Designing a minibinder against the endoribonuclease YbeY

The surface covered by this 91-residue minibinder centered on a strand of the target, endoribonuclease YbeY from Chloroflexota, together with the glutamate-rich loop leading into it and neighboring loops and helices. All structures and outcomes described here are unverified predictions, computed rather than measured.

Target sequence: MKTSRRHKGSLLQRRNTAVFIDPDITIIDKLITEEWLCQITDAALNCLGVTDNKSIEIAITDDQKMTDLNLRHLGIDSTTDVLSFSNTHSPNKKNAASEEEEEGMLMSVFIGEVVISNEQAERQADEKGISCMQEIAFLLAHGILHLLGWDHETEDERIEMENLHRKTLCAMLGESSIQIDVNYLA

Starting binder sequence: SPDEEFLRDILRRLEEVAYSTSDLDEIMDAFREAFREAKERFKDAGELEEEIELTKTITLPDGWIRIEIVLDKKGKVYWTVQFHFEPKPRH

Predicted starting complex, target first:
Amino acid sequence: MKTSRRHKGSLLQRRNTAVFIDPDITIIDKLITEEWLCQITDAALNCLGVTDNKSIEIAITDDQKMTDLNLRHLGIDSTTDVLSFSNTHSPNKKNAASEEEEEGMLMSVFIGEVVISNEQAERQADEKGISCMQEIAFLLAHGILHLLGWDHETEDERIEMENLHRKTLCAMLGESSIQIDVNYLA
Amino acid sequence: SPDEEFLRDILRRLEEVAYSTSDLDEIMDAFREAFREAKERFKDAGELEEEIELTKTITLPDGWIRIEIVLDKKGKVYWTVQFHFEPKPRH
């Protein structure tokens, strides 16, 4: 029972990113680990100004489970590369500012989940001539942006989201992000 | 103890609020008000005999709220509250 001394510094500012890699799939690139996924997700969220009191879940799965999710939730009977499931509450609500004013209290809100098909990511990485790590980061950044409410329905929205996507990839991957083409029209 | 009973009463009242509304901002404001109430209650407490740690999970139809409260021997109150609601696909 020695938690009281730690509550001032570590627990009140801790981000809760949860990663689940479907045990039924085989990921060829052994550098793609839960730890790596947590690291790049945290980098993306920090880059996008998402405060440490927000939590997110990341799932890596296969085409079959992705098809099931797409059909069940969107009525689309096909696989896709990434899906985002967001909480209806805005992450910009004033409760985040109120938490910064209350010493000794931390309130965290689960803002949603990003689900990626590993099989689709591998195919897309091969087609683009990049590594699977690069493609996973690309899809994850894309999914996080959608989770936060960004979209690309108009040209202005597309250009803005493309710029944010590039910035986010740079935070996630550093120099290797330069090889990744972010162009939603291609 | 009376200190523990006070904190458990706060948890019971917060549970009632959580069941009475679906507005997350309203719920979070009630939690902030309860936290301030606890801070005021123990503001001038002297050395306490022992630390109190309470954990409560409020189960809701569409999610849950997890609360951890610590009252240390110096009368300082620390709260961690996690709000988790089932997400919906983005349109």

The binder's third strand paired with the target's backbone from Gly104 to Phe110. Its second helix lay over the target's Met105, Met107 and Val109, and its tail ran along the target's Ser84 to Ser86. Each variant was compared with the parent sequence, the best design up to that point. All swaps were in the binder.

Phe35Leu/His84Asn was predicted to reduce affinity. The binder's helical Phe35 had rested against the target's Gly104 and Met105, and its strand residue His84 against the target's Phe110. Both swaps removed rings that may have supplied useful packing, but the variant could not be placed reliably, and neither could be singled out.

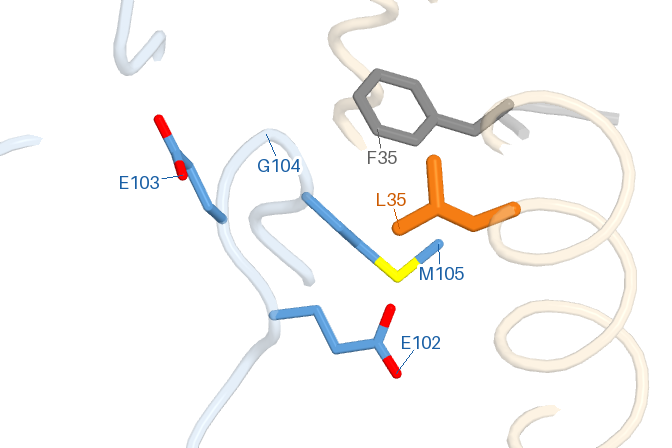
Phe35Leu near the target's Glu102 to Met105, with the old side chain gray, the new one orange and target residues blue. Here and below, any dashes link polar atoms that lie close in one sampled model; the text goes by what most predictions agree on, which may be fewer bonds.

The modeled complex suggested that Met28Tyr/Phe35Leu greatly loosened binding. The binder's Met28, on the second helix, had touched the target's Met107 and Val109, where a rigid tyrosine might fit poorly. The pose was again uncertain. The recurring Leu35 was a suspect, although it was never tested alone.

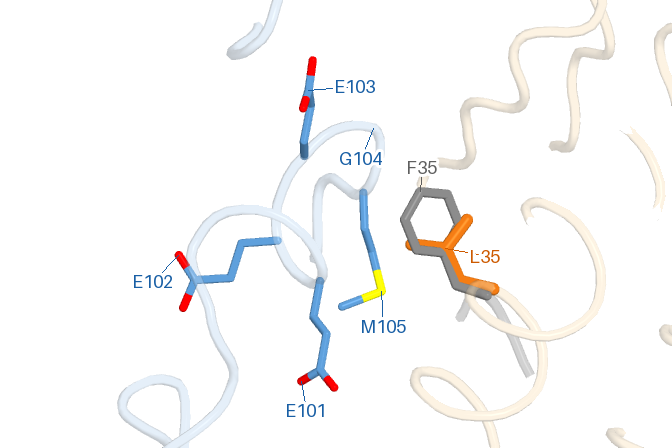
Phe35Leu beside the target's Glu101 to Met105.

Predicted binding of the Asp25Ser/Glu51Lys variant was essentially unchanged. The binder's helical Asp25 had formed a salt bridge with the target's Lys93, and its loop residue Glu51 a hydrogen bond with the target's Ser4. Neither replacement kept a stable contact, so these polar links appeared dispensable, as solvent-exposed ones often are.

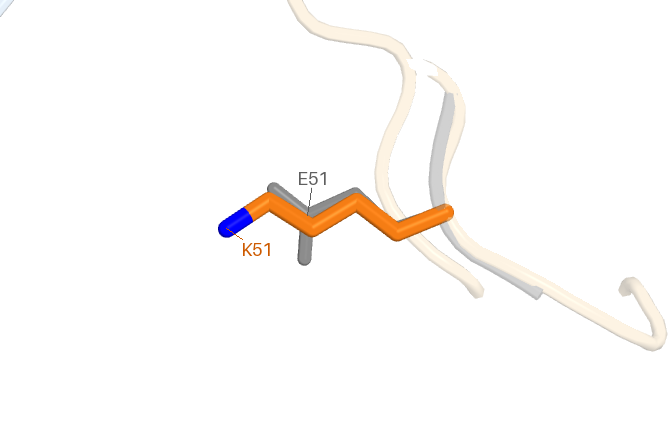
Glu51Lys, with the old binder laid onto the new pose and no target residue close enough to draw.

With Gln82Lys/Phe85His in place, the binder was expected to bind worse. On its third strand, Gln82 had only grazed the target's Ser108, while Phe85 had leaned on the target's Asn87. The added charge or the smaller, more polar ring could have been responsible, but no dependable pose emerged to distinguish them.

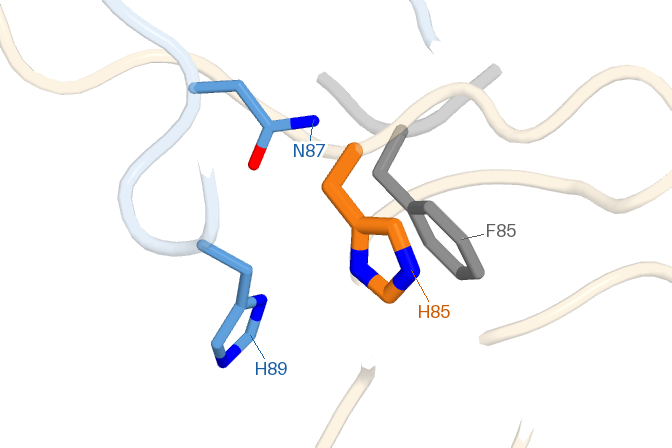
Phe85His near the target's Asn87 and His89.

Phe31Trp/Pro89Leu lowered predicted affinity. The binder's helical Phe31 had lightly brushed the target's Met105 and Met107, and Pro89 in its tail had nestled against the target's His73, Leu74 and Phe85. Tryptophan might have crowded the helix, or leucine loosened the tail, but the placement was too uncertain to tell.

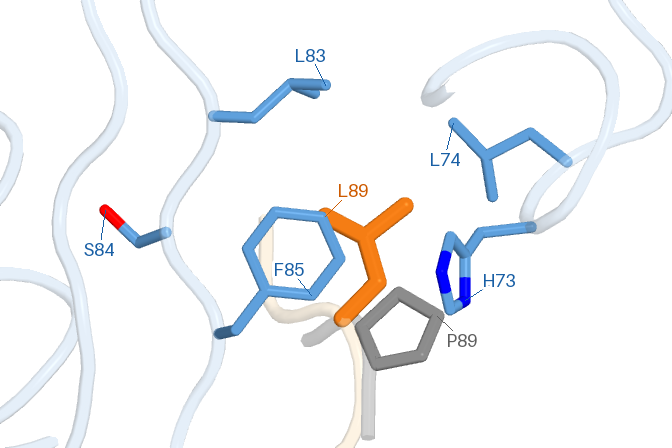
Pro89Leu among the target's His73, Leu74 and Leu83 to Phe85.

In the model, Met28Gln made little difference to binding. Glutamine kept contact with the target's Met107 but gave up the target's Val109. A flexible side chain of similar length apparently sufficed, even with a polar tip.

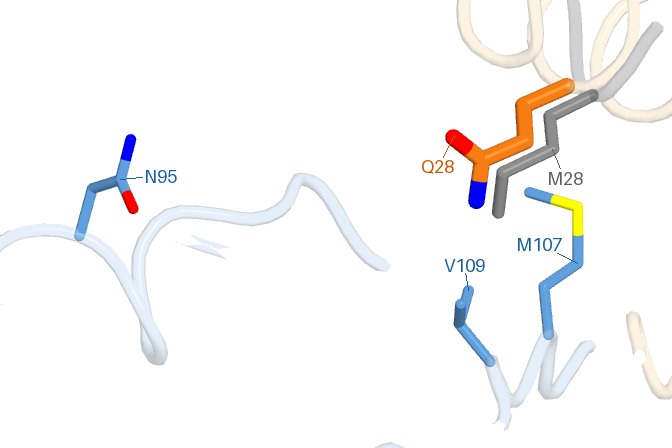
Met28Gln near the target's Asn95, Met107 and Val109.

Computed binding also stayed about level for Phe85Trp. The larger ring still met the target's Asn87 and reached the target's His89 too, suggesting spare room but little reward for filling it.

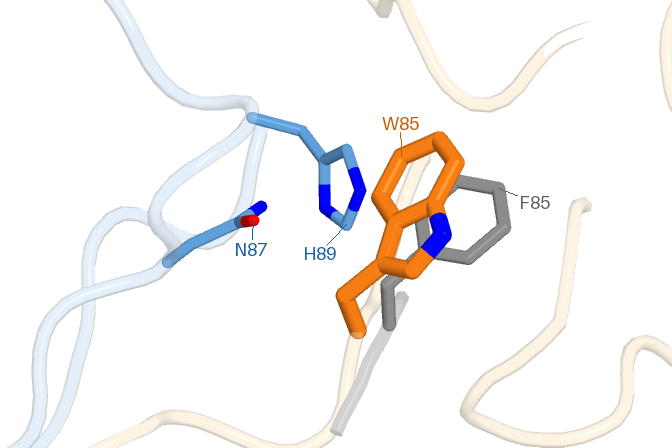
Phe85Trp beside the target's Asn87 and His89.

The binder carrying Trp79Phe/His91Gln was predicted to bind better, and it became the parent sequence. Like tryptophan, its strand residue Phe79 made backbone hydrogen bonds to the target's Gly104 and Leu106 and lay against Met105. Its terminal Gln91 touched the target's Leu74, whereas histidine had lacked a consistent partner. The binder's Arg32 also gained contact with the target's Met105, and its Tyr78 with the target's Gly104. The smaller ring may have let these neighbors settle closer, but neither swap was tested separately.

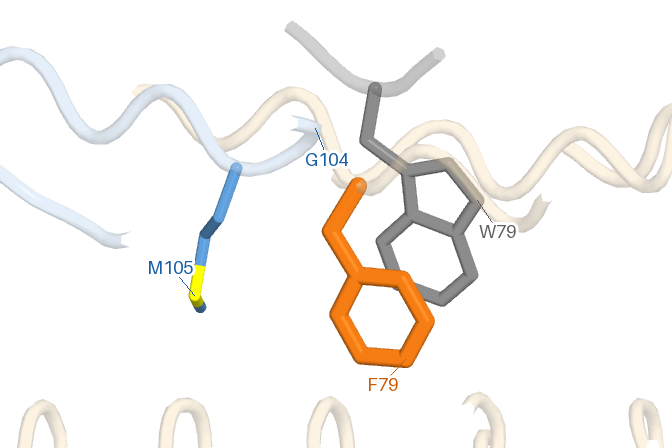
Trp79Phe against the target's Gly104 and Met105.

Arg32Leu came out as affinity-reducing in the prediction. The binder's helical arginine had formed a salt bridge with the target's Glu101 while lying across Met105 and Met107. Leucine touched only the target's Glu102, and a new contact between the binder's Tyr78 and the target's His7 did not compensate. Arginine probably suited this spot because its long stem could cover the methionines while its charged tip met the acidic loop.

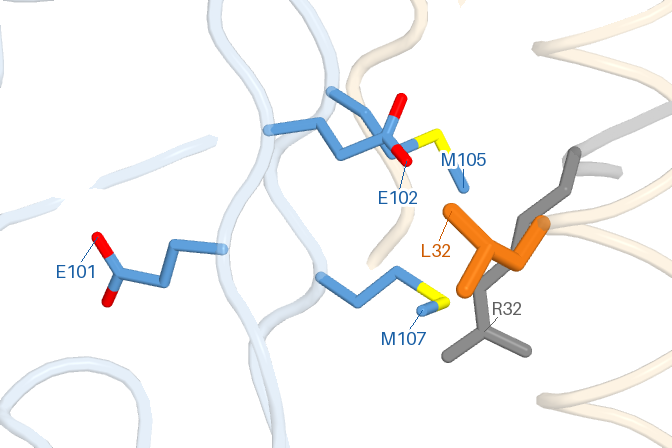
Arg32Leu near the target's Glu101, Glu102, Met105 and Met107.

The modeled complex indicated that Pro89Ile weakened binding. Isoleucine retained the target's His73, Leu74 and Phe85, but its neighbors suffered: the binder's Pro87 lost packing against the target's Ser86 and Phe110, and its Arg90 against the target's Ser86. Branching close to the backbone may have shifted the tail.

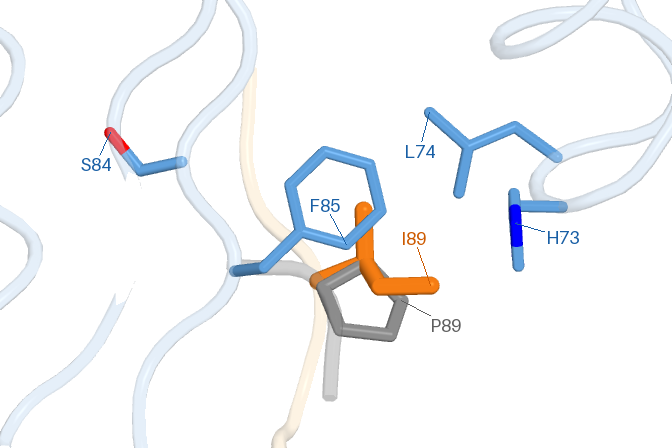
Pro89Ile among the target's His73, Leu74, Ser84 and Phe85.

For His84Arg, expected binding was much the same. Arginine preserved contact with the target's Phe110 and added a salt bridge to the target's Glu57. The cost of taking charged groups out of water and restraining a long side chain may have canceled the gain.

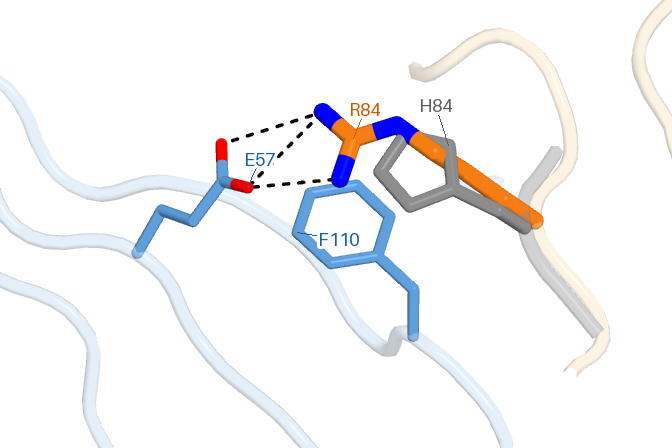
His84Arg with the target's Glu57 and Phe110.

With Phe85Tyr, the model pointed to better binding, and the swap entered the parent sequence. In the preceding parent, phenylalanine had touched the target's Asn87 and His89; tyrosine packed only against His89. Elsewhere, the binder's Phe35 gained the target's Glu102, and its Tyr78 the target's His7. No hydrogen bond from the new hydroxyl appeared, so the local contacts did not explain the improvement.

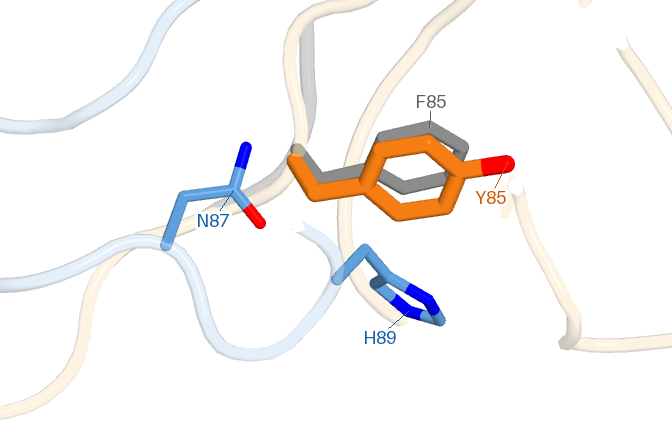
Phe85Tyr beside the target's Asn87 and His89.

Phe35Arg/Asp72Glu was predicted to reduce affinity sharply. The binder's Phe35 had contacted the target's Glu102, Gly104 and Met105, while Asp72, on its second strand, had no lasting target partner. The variant had no trustworthy pose. Losing the ring seemed the likelier cause, despite arginine's possible attraction to nearby glutamates, but the swaps were not separated.

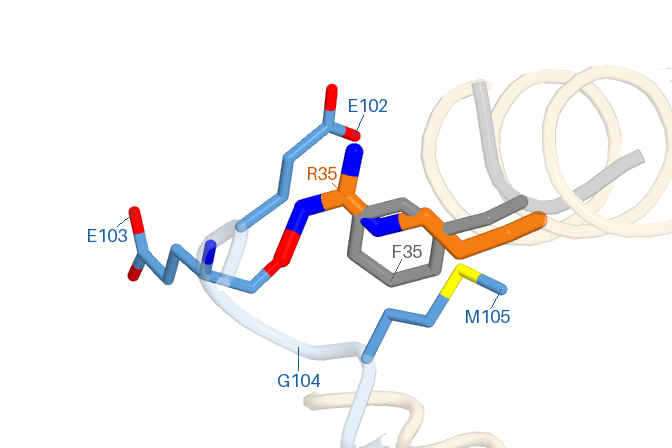
Phe35Arg near the target's Glu102 to Met105.

Modeling suggested that Pro89Leu alone left binding about where it was. Leucine kept the target's His73, Leu74 and Phe85 and added Leu83. However, the binder's Arg90 lost packing against the target's Ser84, and its Lys74 approached the like-charged Lys8 of the target. Leucine branches farther from the backbone than isoleucine, perhaps explaining its easier fit. This result cast suspicion on Phe31Trp in the earlier pair, although the parent had since changed.

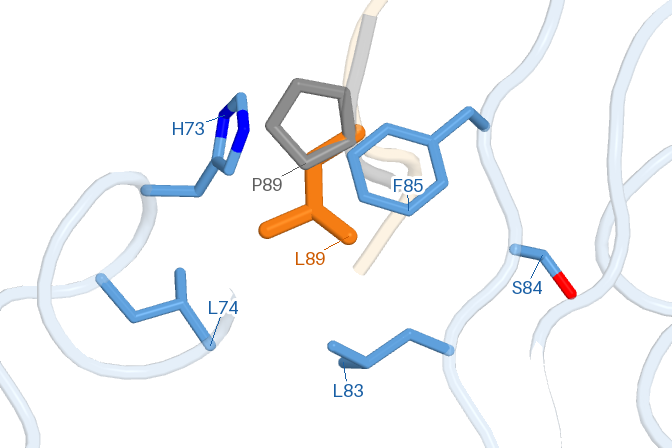
Pro89Leu with the target's His73, Leu74 and Leu83 to Phe85.

Predicted binding improved for Met28Gln/Arg90Val, and both swaps joined the parent sequence. Gln28 again touched the target's Met107 without Val109. In the tail, valine preserved the backbone hydrogen bond to the target's Ser84 and packing against Ser84 and Ser86. It also packed against the target's His146, whose backbone had been hydrogen-bonded to the arginine. The gain came despite the binder's Ser22, Leu24 and Tyr85 all losing contact with the target's His89. Since Met28Gln had been neutral in an earlier parent, a snug fit of the compact valine was the likelier explanation.

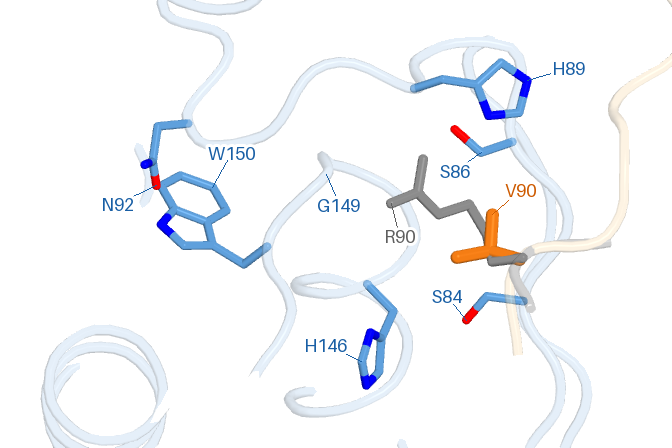
Arg90Val among the target's Ser84, Ser86, His146 and Trp150.

With Tyr85Phe, the binder was expected to bind about equally well, and the parent sequence kept tyrosine. Either residue hydrogen-bonded to the target's Asn87 through its own backbone, which needs no hydroxyl. Tyrosine's earlier advantage therefore seemed to depend on the surrounding sequence.

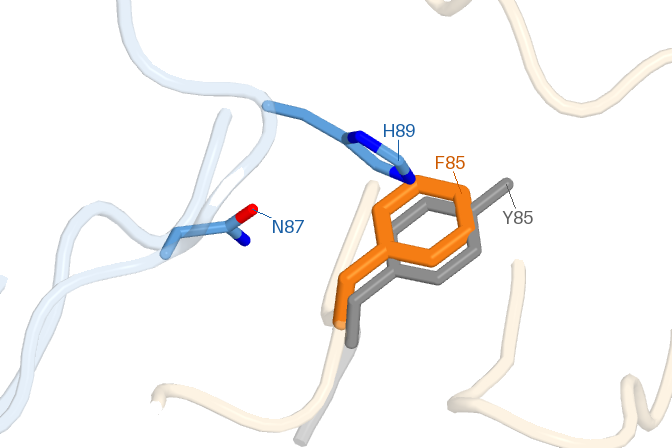
Tyr85Phe near the target's Asn87 and His89.

The best design overall carried Met28Gln/Trp79Phe/Phe85Tyr/Arg90Val/His91Gln. Its interface was modeled with confidence, and it was predicted to bind far better than the starting design.

Final binder sequence: SPDEEFLRDILRRLEEVAYSTSDLDEIQDAFREAFREAKERFKDAGELEEEIELTKTITLPDGWIRIEIVLDKKGKVYFTVQFHYEPKPVQ

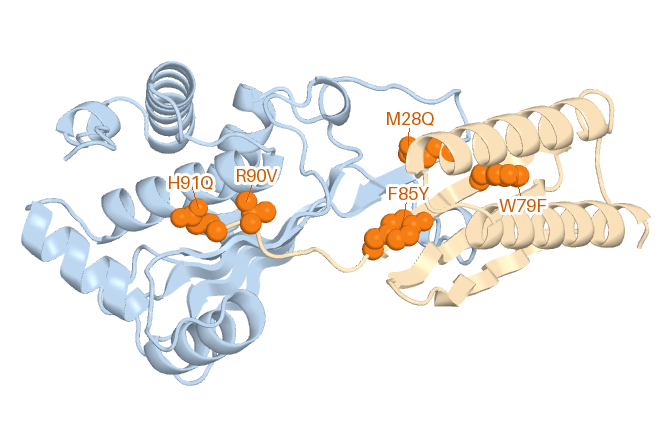
The whole final complex, with the target pale blue, the binder pale orange and side chains that differ from the start as orange spheres.

For this target, the predictions favored a binder strand pairing with the target's Gly104 to Phe110 through binder positions 79, 81 and 83, with phenylalanine, valine and phenylalanine covering the target's Met105, Met107 and Val109. On the binder's helix, they favored aromatic Phe35 and long, positive Arg32, with Arg36 and Lys39 also meeting the acidic loop. Flexible methionine or glutamine served at binder position 28, histidine or arginine at 84, and a large aromatic ring at 85. In the binder's tail, they favored Pro87 against the target's Phe85 and Phe110, proline or leucine at 89, and probably compact valine at 90 beside the target's His146.

The predictions argued against leucine at binder position 32 and isoleucine at 89. Less certainly, because the evidence came from paired swaps, they discouraged replacing Phe35 or introducing Tyr28, Trp31, Lys82, Asn84 or His85. An extra salt bridge or a larger contact patch alone did not ensure better predicted binding.